Q: The target is the bacterial sulfur carrier protein ThiS: MRVRYGQQEYEFAERMSVRKLLERLGVLPETVVVVRNEEIVTEDEMLDINDEVELIRVVSGGRAGV

The starting antibody Fv, numbered sequentially along each chain, is: VH: EVQLVESGGGLVRPGRSLRLSCTVSGFDLSISHMSWVRQAPGKGLEWISFIRNKNLEYTKEYAASVKGRFTISRDDSKNIAYLQMNSLKTEDTAVYYCTRGVYPILVGDNPDSYGVWGQGTTVTVSS VL: DIQMTQSPSSLSASVGDRVTITCRTSQDIDDDLAWYQQKPGKAPKLLIFDASKLRTGVPSRFSGSGSGTVFTLTISSLQPEDFAAYYCQQYGSRPYTFGQGTRLEIK

The predicted pose of the binder on its target:
């Protein structure tokens, strides 16, 4: 699968859960929305070898701190 | 070609401070997450701190044993990571390693730069 | 924190022997497990990652297996240079904890 987060791009040659992907990238789950082939997916959903995945930062600009 | 070099260790008394440095070459620190791991004399390995790259806003993690006393930081322009160690205790006596973990693996990055460790720097905290 | 327990804590074996070291985890970590070799006075060296993937340049006599909570490192034909401590590490959940180590002595 291809994974994009900002200007960084990653490739994985194996099926894995969203949770496992985020841990491998070092990404905190609460900081992003995960889009698989233009569909929002949750931590327990699976990502396949041919999926196009994008991580979109959750904007906190209207909230205090992070 | 890939090197991580820790420095700044030494003999200090309890309650004092030290700053460790980890100078990297053969890969771009700015795209890497970095960890500090320590090993007390005759003991196993203990992961103690983690700092994410710029893309993940440099967020940090600490083991409970050092939280509130140690601070991890980095200067990507110099390819250096740091560990500021305050309020040192005798149980902080160890060899301190910096390391780049197995993940993430970036497209186009040097594959030999992942899962690598420095040779360590020794910190001895003794009265 | 995920607890990591290695067995045995130490062992002695002869050159040419098959050696197996086990790592048990207190929680399911899927395959997010690495094996390291550490020789006296040296930094740890990555042997195996993702439970079973051999790092480039590591001899093929080293292999890893397992998933979930039980993992093994196997040396199929022990060599004199394999005298070392061996550690497992999980990276499935922070903090990334290590096993207590296994000391391998060669006779």
């Amino acid at each position: 699968m291809r994974v994009r987060y900002g200007q960084q791009e990653y490739e994985f040659a194996e099926r894995m859960s969203v949770r496992k992907l985020l841990e491998r990238l070092g990404v905190l789950p609460e900081t992003v929305v995960v889009v698989r082939n233009e569909e929002i997916v949750t931590e327990d959903e699976m990502l396949d070898i041919n999926d196009e995945v994008e991580l979109i930062r959750v904007v906190s600009g209207g909230r205090a701190g992070v | 070609e890939v090197q991580l070099v820790e420095s700044g260790g030494g003999l200090v008394r309890p309650g004092r401070s030290l700053r460790l440095s980890c100078t990297v070459s053969g890969f771009d620190l700015s795209i890497s997450h970095m960890s500090w791991v320590r090993q007390a004399p005759g003991k196993g390995l203990e992961w103690i701190s983690f700092i994410r790259n710029k893309n993940l806003e440099y967020t940090k993690e600490y083991a409970a044993s050092v939280k509130g006393r140690f601070t991890i930081s980095r200067d990507d322009s110099k390819n250096i990571a740091y560990l500021q160690m305050n309020s040192l205790k005798t149980e902080d006596t160890a060899v301190y390693y910096c390391t780049r973990g197995v993940y993430p693996i970036l497209v186009g990055d040097n594959p030999d730069s992942y899962g690598v460790w420095g040779q360590g720097t020794t910190v001895t905290v003794s009265s | 924190d995920i607890q990591m327990t290695q067995s045995p804590s130490s062992l002695s074996a002869s050159v040419g022997d098959r050696v197996t070291i086990t790592c048990r985890t207190s929680q399911d970590i899927d395959d997010d497990l690495a094996w390291y070799q550490q020789k006296p006075g040296k930094a740890p060296k990555l042997l195996i990652f993702d439970a079973s993937k051999l790092r480039t340049g590591v001899p093929s006599r080293f292999s890893g297996s397992g998933s979930g909570t039980v993992f093994t490192l196997t040396i199929s034909s022990l060599q004199p240079e394999d005298f070392a401590a061996y550690y497992c590490q999980q990276y499935g959940s922070r903090p990334y904890t290590f096993g207590q180590g296994t000391r391998l002595e060669i006779k």

A: All structures and outcomes here come from a structure prediction model, not from binding measurements.

Q: What does heavy Asn53→Gln do? In CDR-H2, the asparagine hydrogen-bonds to target Gln8.

A: It gives a predicted gain and becomes the template. Glutamine makes the same bond, perhaps more comfortably with its longer reach.

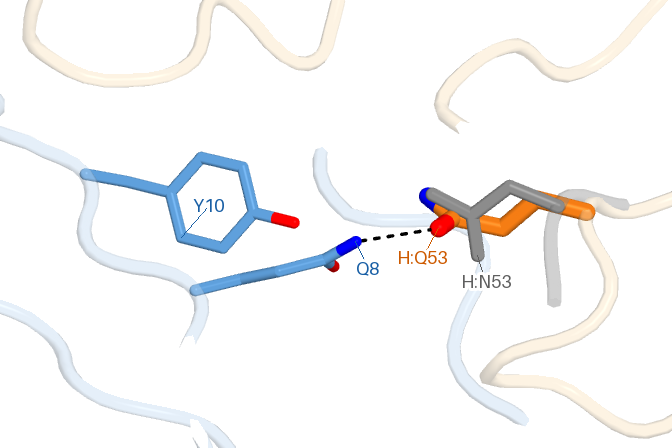
Heavy Asn53→Gln near target Gln8 and Tyr10, with the old side chain gray, the new one orange and target residues blue. In every panel, a dashed line is a polar contact in that particular model; a bond that most other predictions lack is treated as absent in the text.

Q: What about heavy Leu56→Phe + Val102→Leu? Leu56 rests against target Tyr5, Gly26 and Val27, while Val102 in CDR-H3 has no steady contact.

A: This variant is predicted to bind better, and both replacements enter the template. Phe56 packs against target Tyr5, Tyr10, Leu25 and Val27; Leu102 makes no steady contact. Heavy Gln53 and Asn55 switch their hydrogen bonds from target Gln8 to Tyr10, and heavy Ile105 gains a backbone bond to target Glu11. The ring plausibly suits this hydrophobic patch, but neither replacement can be credited alone.

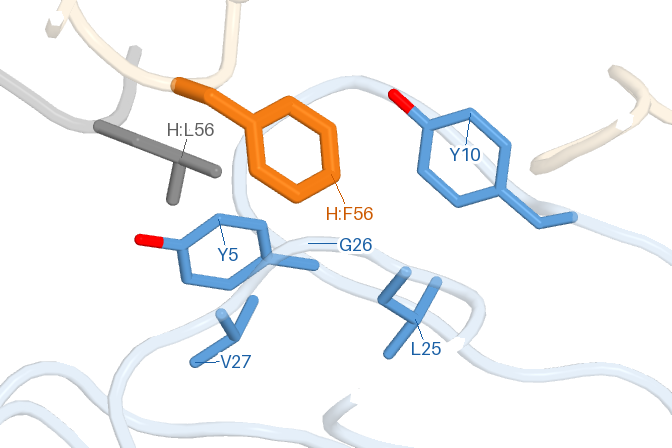
Heavy Leu56→Phe with target Tyr5, Tyr10, Leu25, Gly26 and Val27.

Q: Heavy Tyr103 lies against target Phe12 and Arg24. How does Tyr103→Gln fare?

A: It is inferior by the score. Glutamine finds no steady partner, probably lacking the broad face that an aromatic ring offers to phenylalanine and arginine.

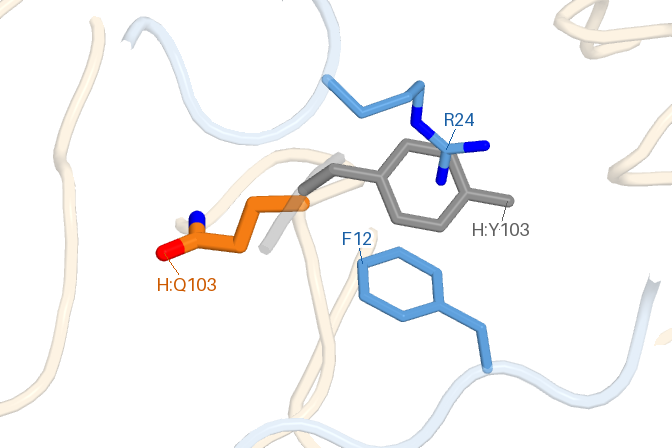
Heavy Tyr103→Gln with target Phe12 and Arg24.

Q: Light Asp31 in CDR-L1 forms salt bridges with target Lys20 and Arg24, but sits near the like-charged Glu14. What happens with Asp31→Trp?

A: Predicted binding is about the same, so the template stays. Tryptophan lies against target Glu14, Met16 and Lys20. New packing and relief from repulsion may offset the lost salt bridges.

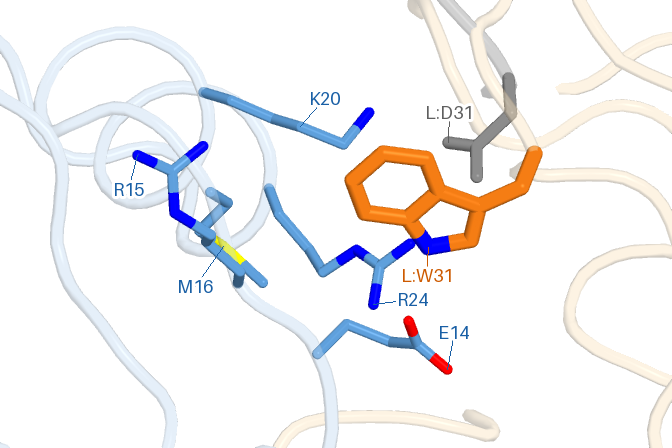
Light Asp31→Trp with target Glu14, Met16, Lys20 and Arg24.

Q: And heavy Leu106→Asp, where the leucine packs against target Gln8 and Tyr10?

A: That is a large predicted loss. The model cannot place the binder with confidence, so there are no new contacts to interpret. A charge is probably costly where a nonpolar side chain covered the target strand.

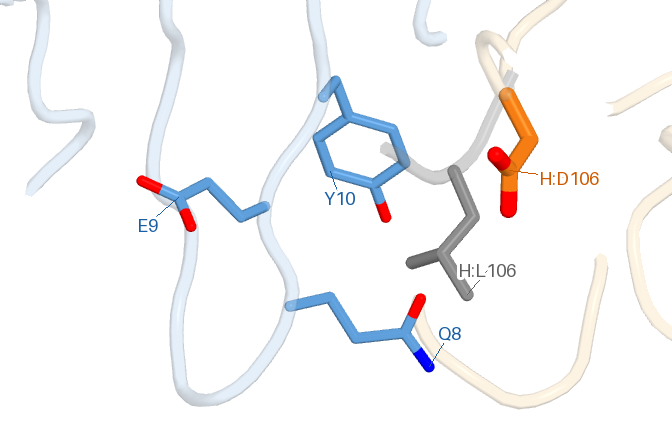
Heavy Leu106→Asp with target Gln8, Glu9 and Tyr10.

Q: Nearby, heavy Pro104 touches target Tyr10 and Leu25. What does Pro104→Val do?

A: It is predicted to destabilize the complex greatly. Valine touches the same residues, but heavy Tyr103 leaves target Arg24, and heavy His33 and Arg52 lose bonds to the target backbone. Swapping proline's ring for a branched side chain may alter the loop's shape.

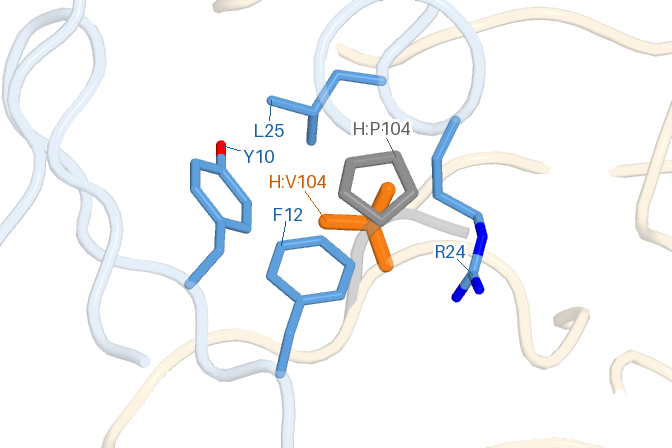
Heavy Pro104→Val with target Tyr10, Phe12, Arg24 and Leu25.

Q: What about heavy His33→Asp + Pro104→Tyr? His33 in CDR-H1 hydrogen-bonds to the backbone of target Leu25, and Pro104 meets target Tyr10 and Leu25.

A: The pair is level with the template by the score and is not kept. Tyr104 adds target Phe12 to proline's contacts, while Asp33 has no steady partner and heavy Arg52 takes over the bond to target Leu25. Heavy Tyr103 stops packing on target Arg24. Gains and losses may cancel.

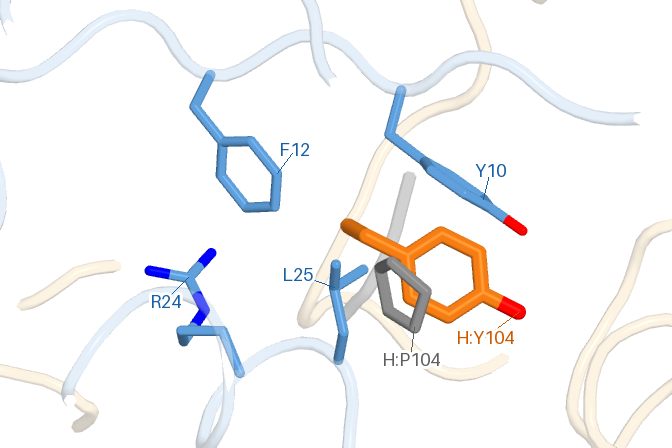
Heavy Pro104→Tyr with target Tyr10, Phe12, Arg24 and Leu25.

Q: Heavy Ile31 has no steady contact with the target. What comes of Ile31→Thr?

A: A predicted gain, and Thr31 joins the template. It only grazes target Gln8, so contacts explain little. A smaller, polar residue may suit this edge of the interface.

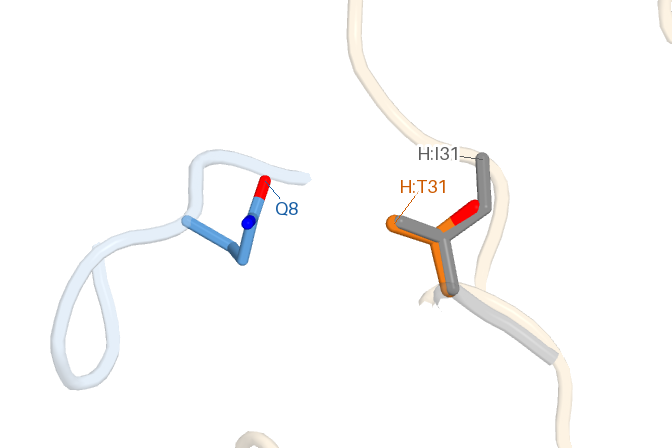
Heavy Ile31→Thr with target Gln8.

Q: Light Pro95 in CDR-L3 also lacks a steady contact. What about Pro95→Ser?

A: The prediction hardly moves, and proline stays. Serine does not engage the target either. Heavy His33 and Arg52 lose their bonds to the target backbone, which suggests those bonds are not decisive.

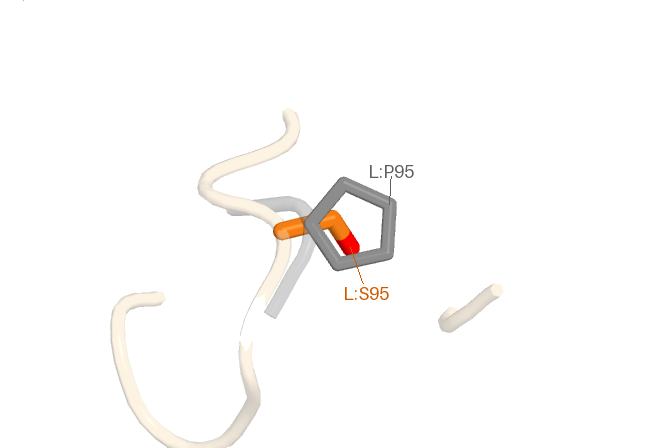
Light Pro95→Ser, with the old binder laid onto the new pose and no target residue close enough to draw.

Q: How does heavy Val107→Ile + light Asp50→Thr fare? Val107 touches target Arg2, Glu9, Tyr10 and Glu11, pairing backbones with Glu9. Asp50 in CDR-L2 forms a salt bridge with target Arg24, close to Glu14.

A: This variant is predicted to bind worse. Ile107 keeps the backbone bond but packs only against target Arg2 and Glu9, and Thr50 merely brushes target Glu14 and Arg24. Either the reduced packing or the missing salt bridge could be responsible.

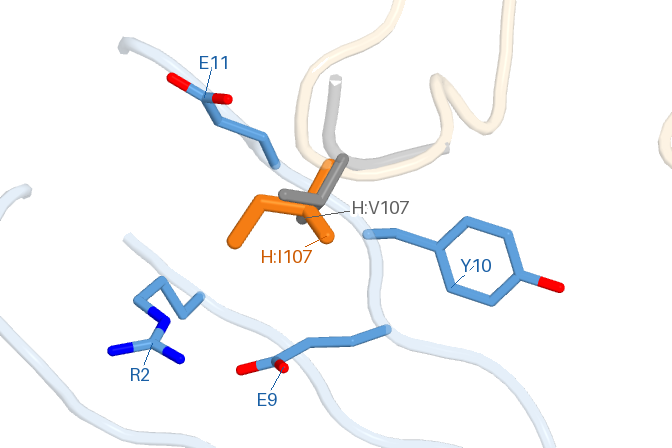
Heavy Val107→Ile with target Arg2, Glu9, Tyr10 and Glu11.

Q: And heavy His33→Thr + Pro104→Tyr? The histidine bonds to target Leu25, and the proline packs against target Tyr10 and Leu25.

A: The result is a large predicted loss. Thr33 has no steady contact, while Tyr104 touches target Tyr10, Phe12, Arg24 and Leu25, so broader contact is no guarantee. Heavy Arg52 shifts its backbone bonds from target Gly26 to Arg24 and Leu25. The earlier pairing with Asp33 was neutral, hinting that position 33 matters, although the template has since gained heavy Thr31.

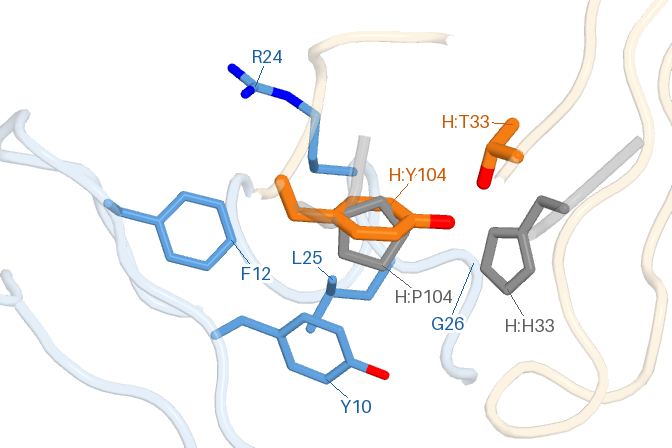
Heavy His33→Thr + Pro104→Tyr with target Tyr10, Phe12, Arg24, Leu25 and Gly26.

Q: What about light Asp31→Asn + Arg94→Tyr? Asp31 pairs with target Lys20 and Arg24, and Arg94 holds target Glu23 through a salt bridge and a backbone bond.

A: There is no clear predicted change, and neither is kept. Asn31 hydrogen-bonds to the same two residues, while Tyr94 has no steady contact. As with tryptophan, light position 31 seems able to do without its charge.

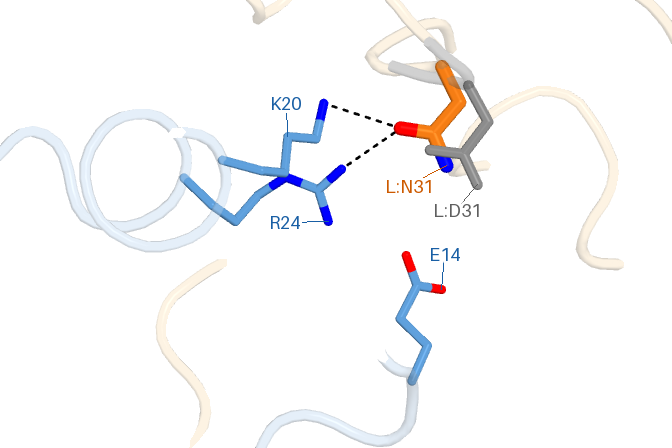
Light Asp31→Asn with target Glu14, Lys20 and Arg24.

Q: What does light Asp50→Glu do on its own, given the aspartate's salt bridge to target Arg24?

A: It is predicted to destabilize the complex. Glutamate keeps the bridge, adds packing on target Arg24 and remains near target Glu14. The contacts do not explain the loss; the longer side chain may simply fit less well.

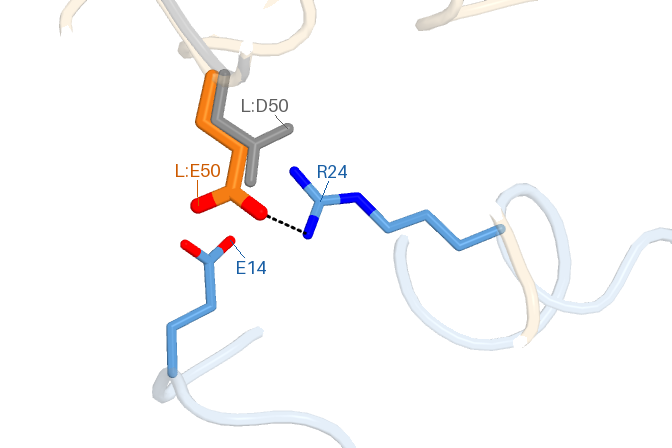
Light Asp50→Glu with target Glu14 and Arg24.

Q: Heavy Thr31 just brushes target Gln8. What happens with Thr31→Pro?

A: The variant is far inferior by the score. Proline touches target Gln8 just as lightly, and heavy Asn55 loses its bond to the backbone of target Gln7 while gaining contact with Tyr5. Proline's restricted backbone may distort CDR-H1 and disturb the neighboring loop.

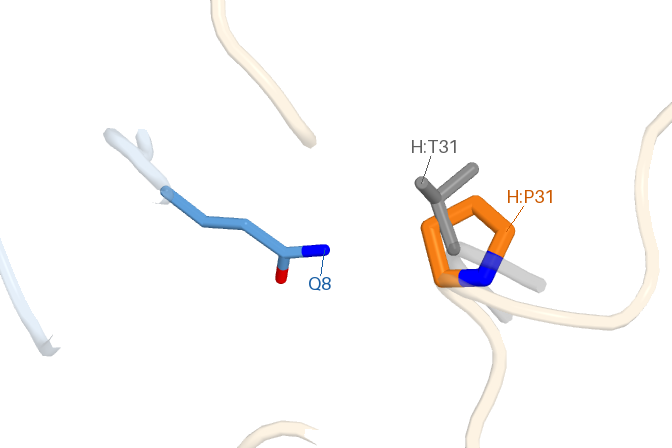
Heavy Thr31→Pro with target Gln8.

Q: What about heavy His33→Asp alone, replacing the residue that bonds to the backbone of target Leu25?

A: It is predicted to stabilize the complex and becomes the template. Asp33 has no steady target contact, but heavy Arg52 now bonds to the backbones of both target Leu25 and Gly26. The aspartate may help position that arginine. This also suggests that heavy Tyr104 canceled a benefit in the earlier pairing, though the templates differ.

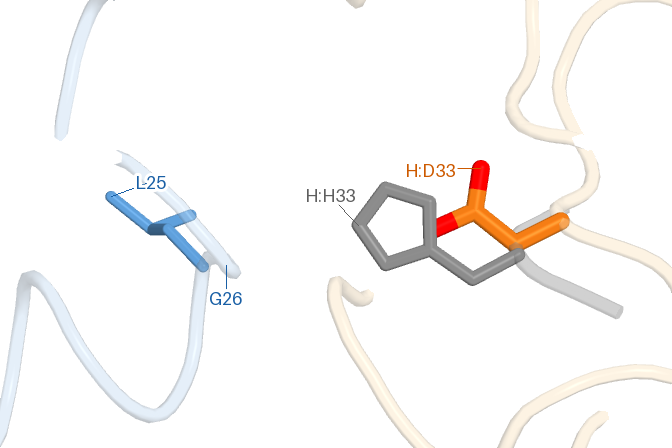
Heavy His33→Asp with target Leu25 and Gly26.

Q: How does heavy Tyr103→Trp + light Asp32→Gln fare? Tyr103 packs on target Arg24, and Asp32 forms salt bridges with target Lys20 and Arg24, near Glu23.

A: It is predicted to bind worse. Trp103 still lies against target Arg24, whereas Gln32 makes only glancing contact with target Glu23 and Arg24. The lost salt bridges are a likely cause, but the bulkier ring cannot be ruled out.

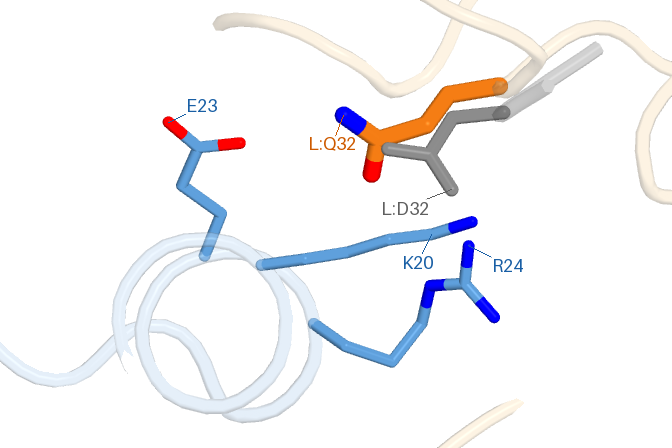
Light Asp32→Gln with target Lys20, Glu23 and Arg24.

Q: Which design is best overall?

A: The one carrying heavy Ile31→Thr + His33→Asp + Asn53→Gln + Leu56→Phe + Val102→Leu, with the light chain unchanged. It is predicted to bind far better than the start, with a confidently modelled interface.

Its sequence is: VH: EVQLVESGGGLVRPGRSLRLSCTVSGFDLSTSDMSWVRQAPGKGLEWISFIRQKNFEYTKEYAASVKGRFTISRDDSKNIAYLQMNSLKTEDTAVYYCTRGLYPILVGDNPDSYGVWGQGTTVTVSS VL: DIQMTQSPSSLSASVGDRVTITCRTSQDIDDDLAWYQQKPGKAPKLLIFDASKLRTGVPSRFSGSGSGTVFTLTISSLQPEDFAAYYCQQYGSRPYTFGQGTRLEIK

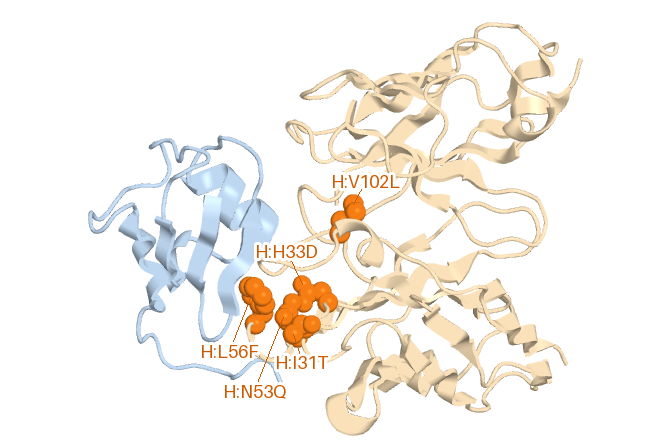
The final complex, with the target pale blue, the binder pale orange and side chains that differ from the start as orange spheres.

Q: What does this target want from a binder?

A: The predictions favor nonpolar cover around target Tyr5, Tyr10, Leu25 and Val27, supplied by heavy Phe56, Pro104 and Leu106. Heavy Ile105 and Val107 pair backbones with target Glu11 and Glu9, while heavy Arg52 and Asn55 add hydrogen bonds and heavy Glu57 pairs with target Arg57. Around these, they favor glutamine at heavy 53, threonine at heavy 31 and aspartate at heavy 33, even with little direct contact.

On the target's helix, they favor an aromatic ring at heavy 103 against Arg24, and short acidic side chains facing Lys20 and Arg24. Aspartate is preferred at light 50 and probably light 32, while light 31 is more tolerant.

They disfavor aspartate at heavy 106, proline at heavy 31 and valine at heavy 104 most clearly, along with heavy Thr33 paired with Tyr104. Glutamine at heavy 103 and glutamate at light 50 are also best avoided.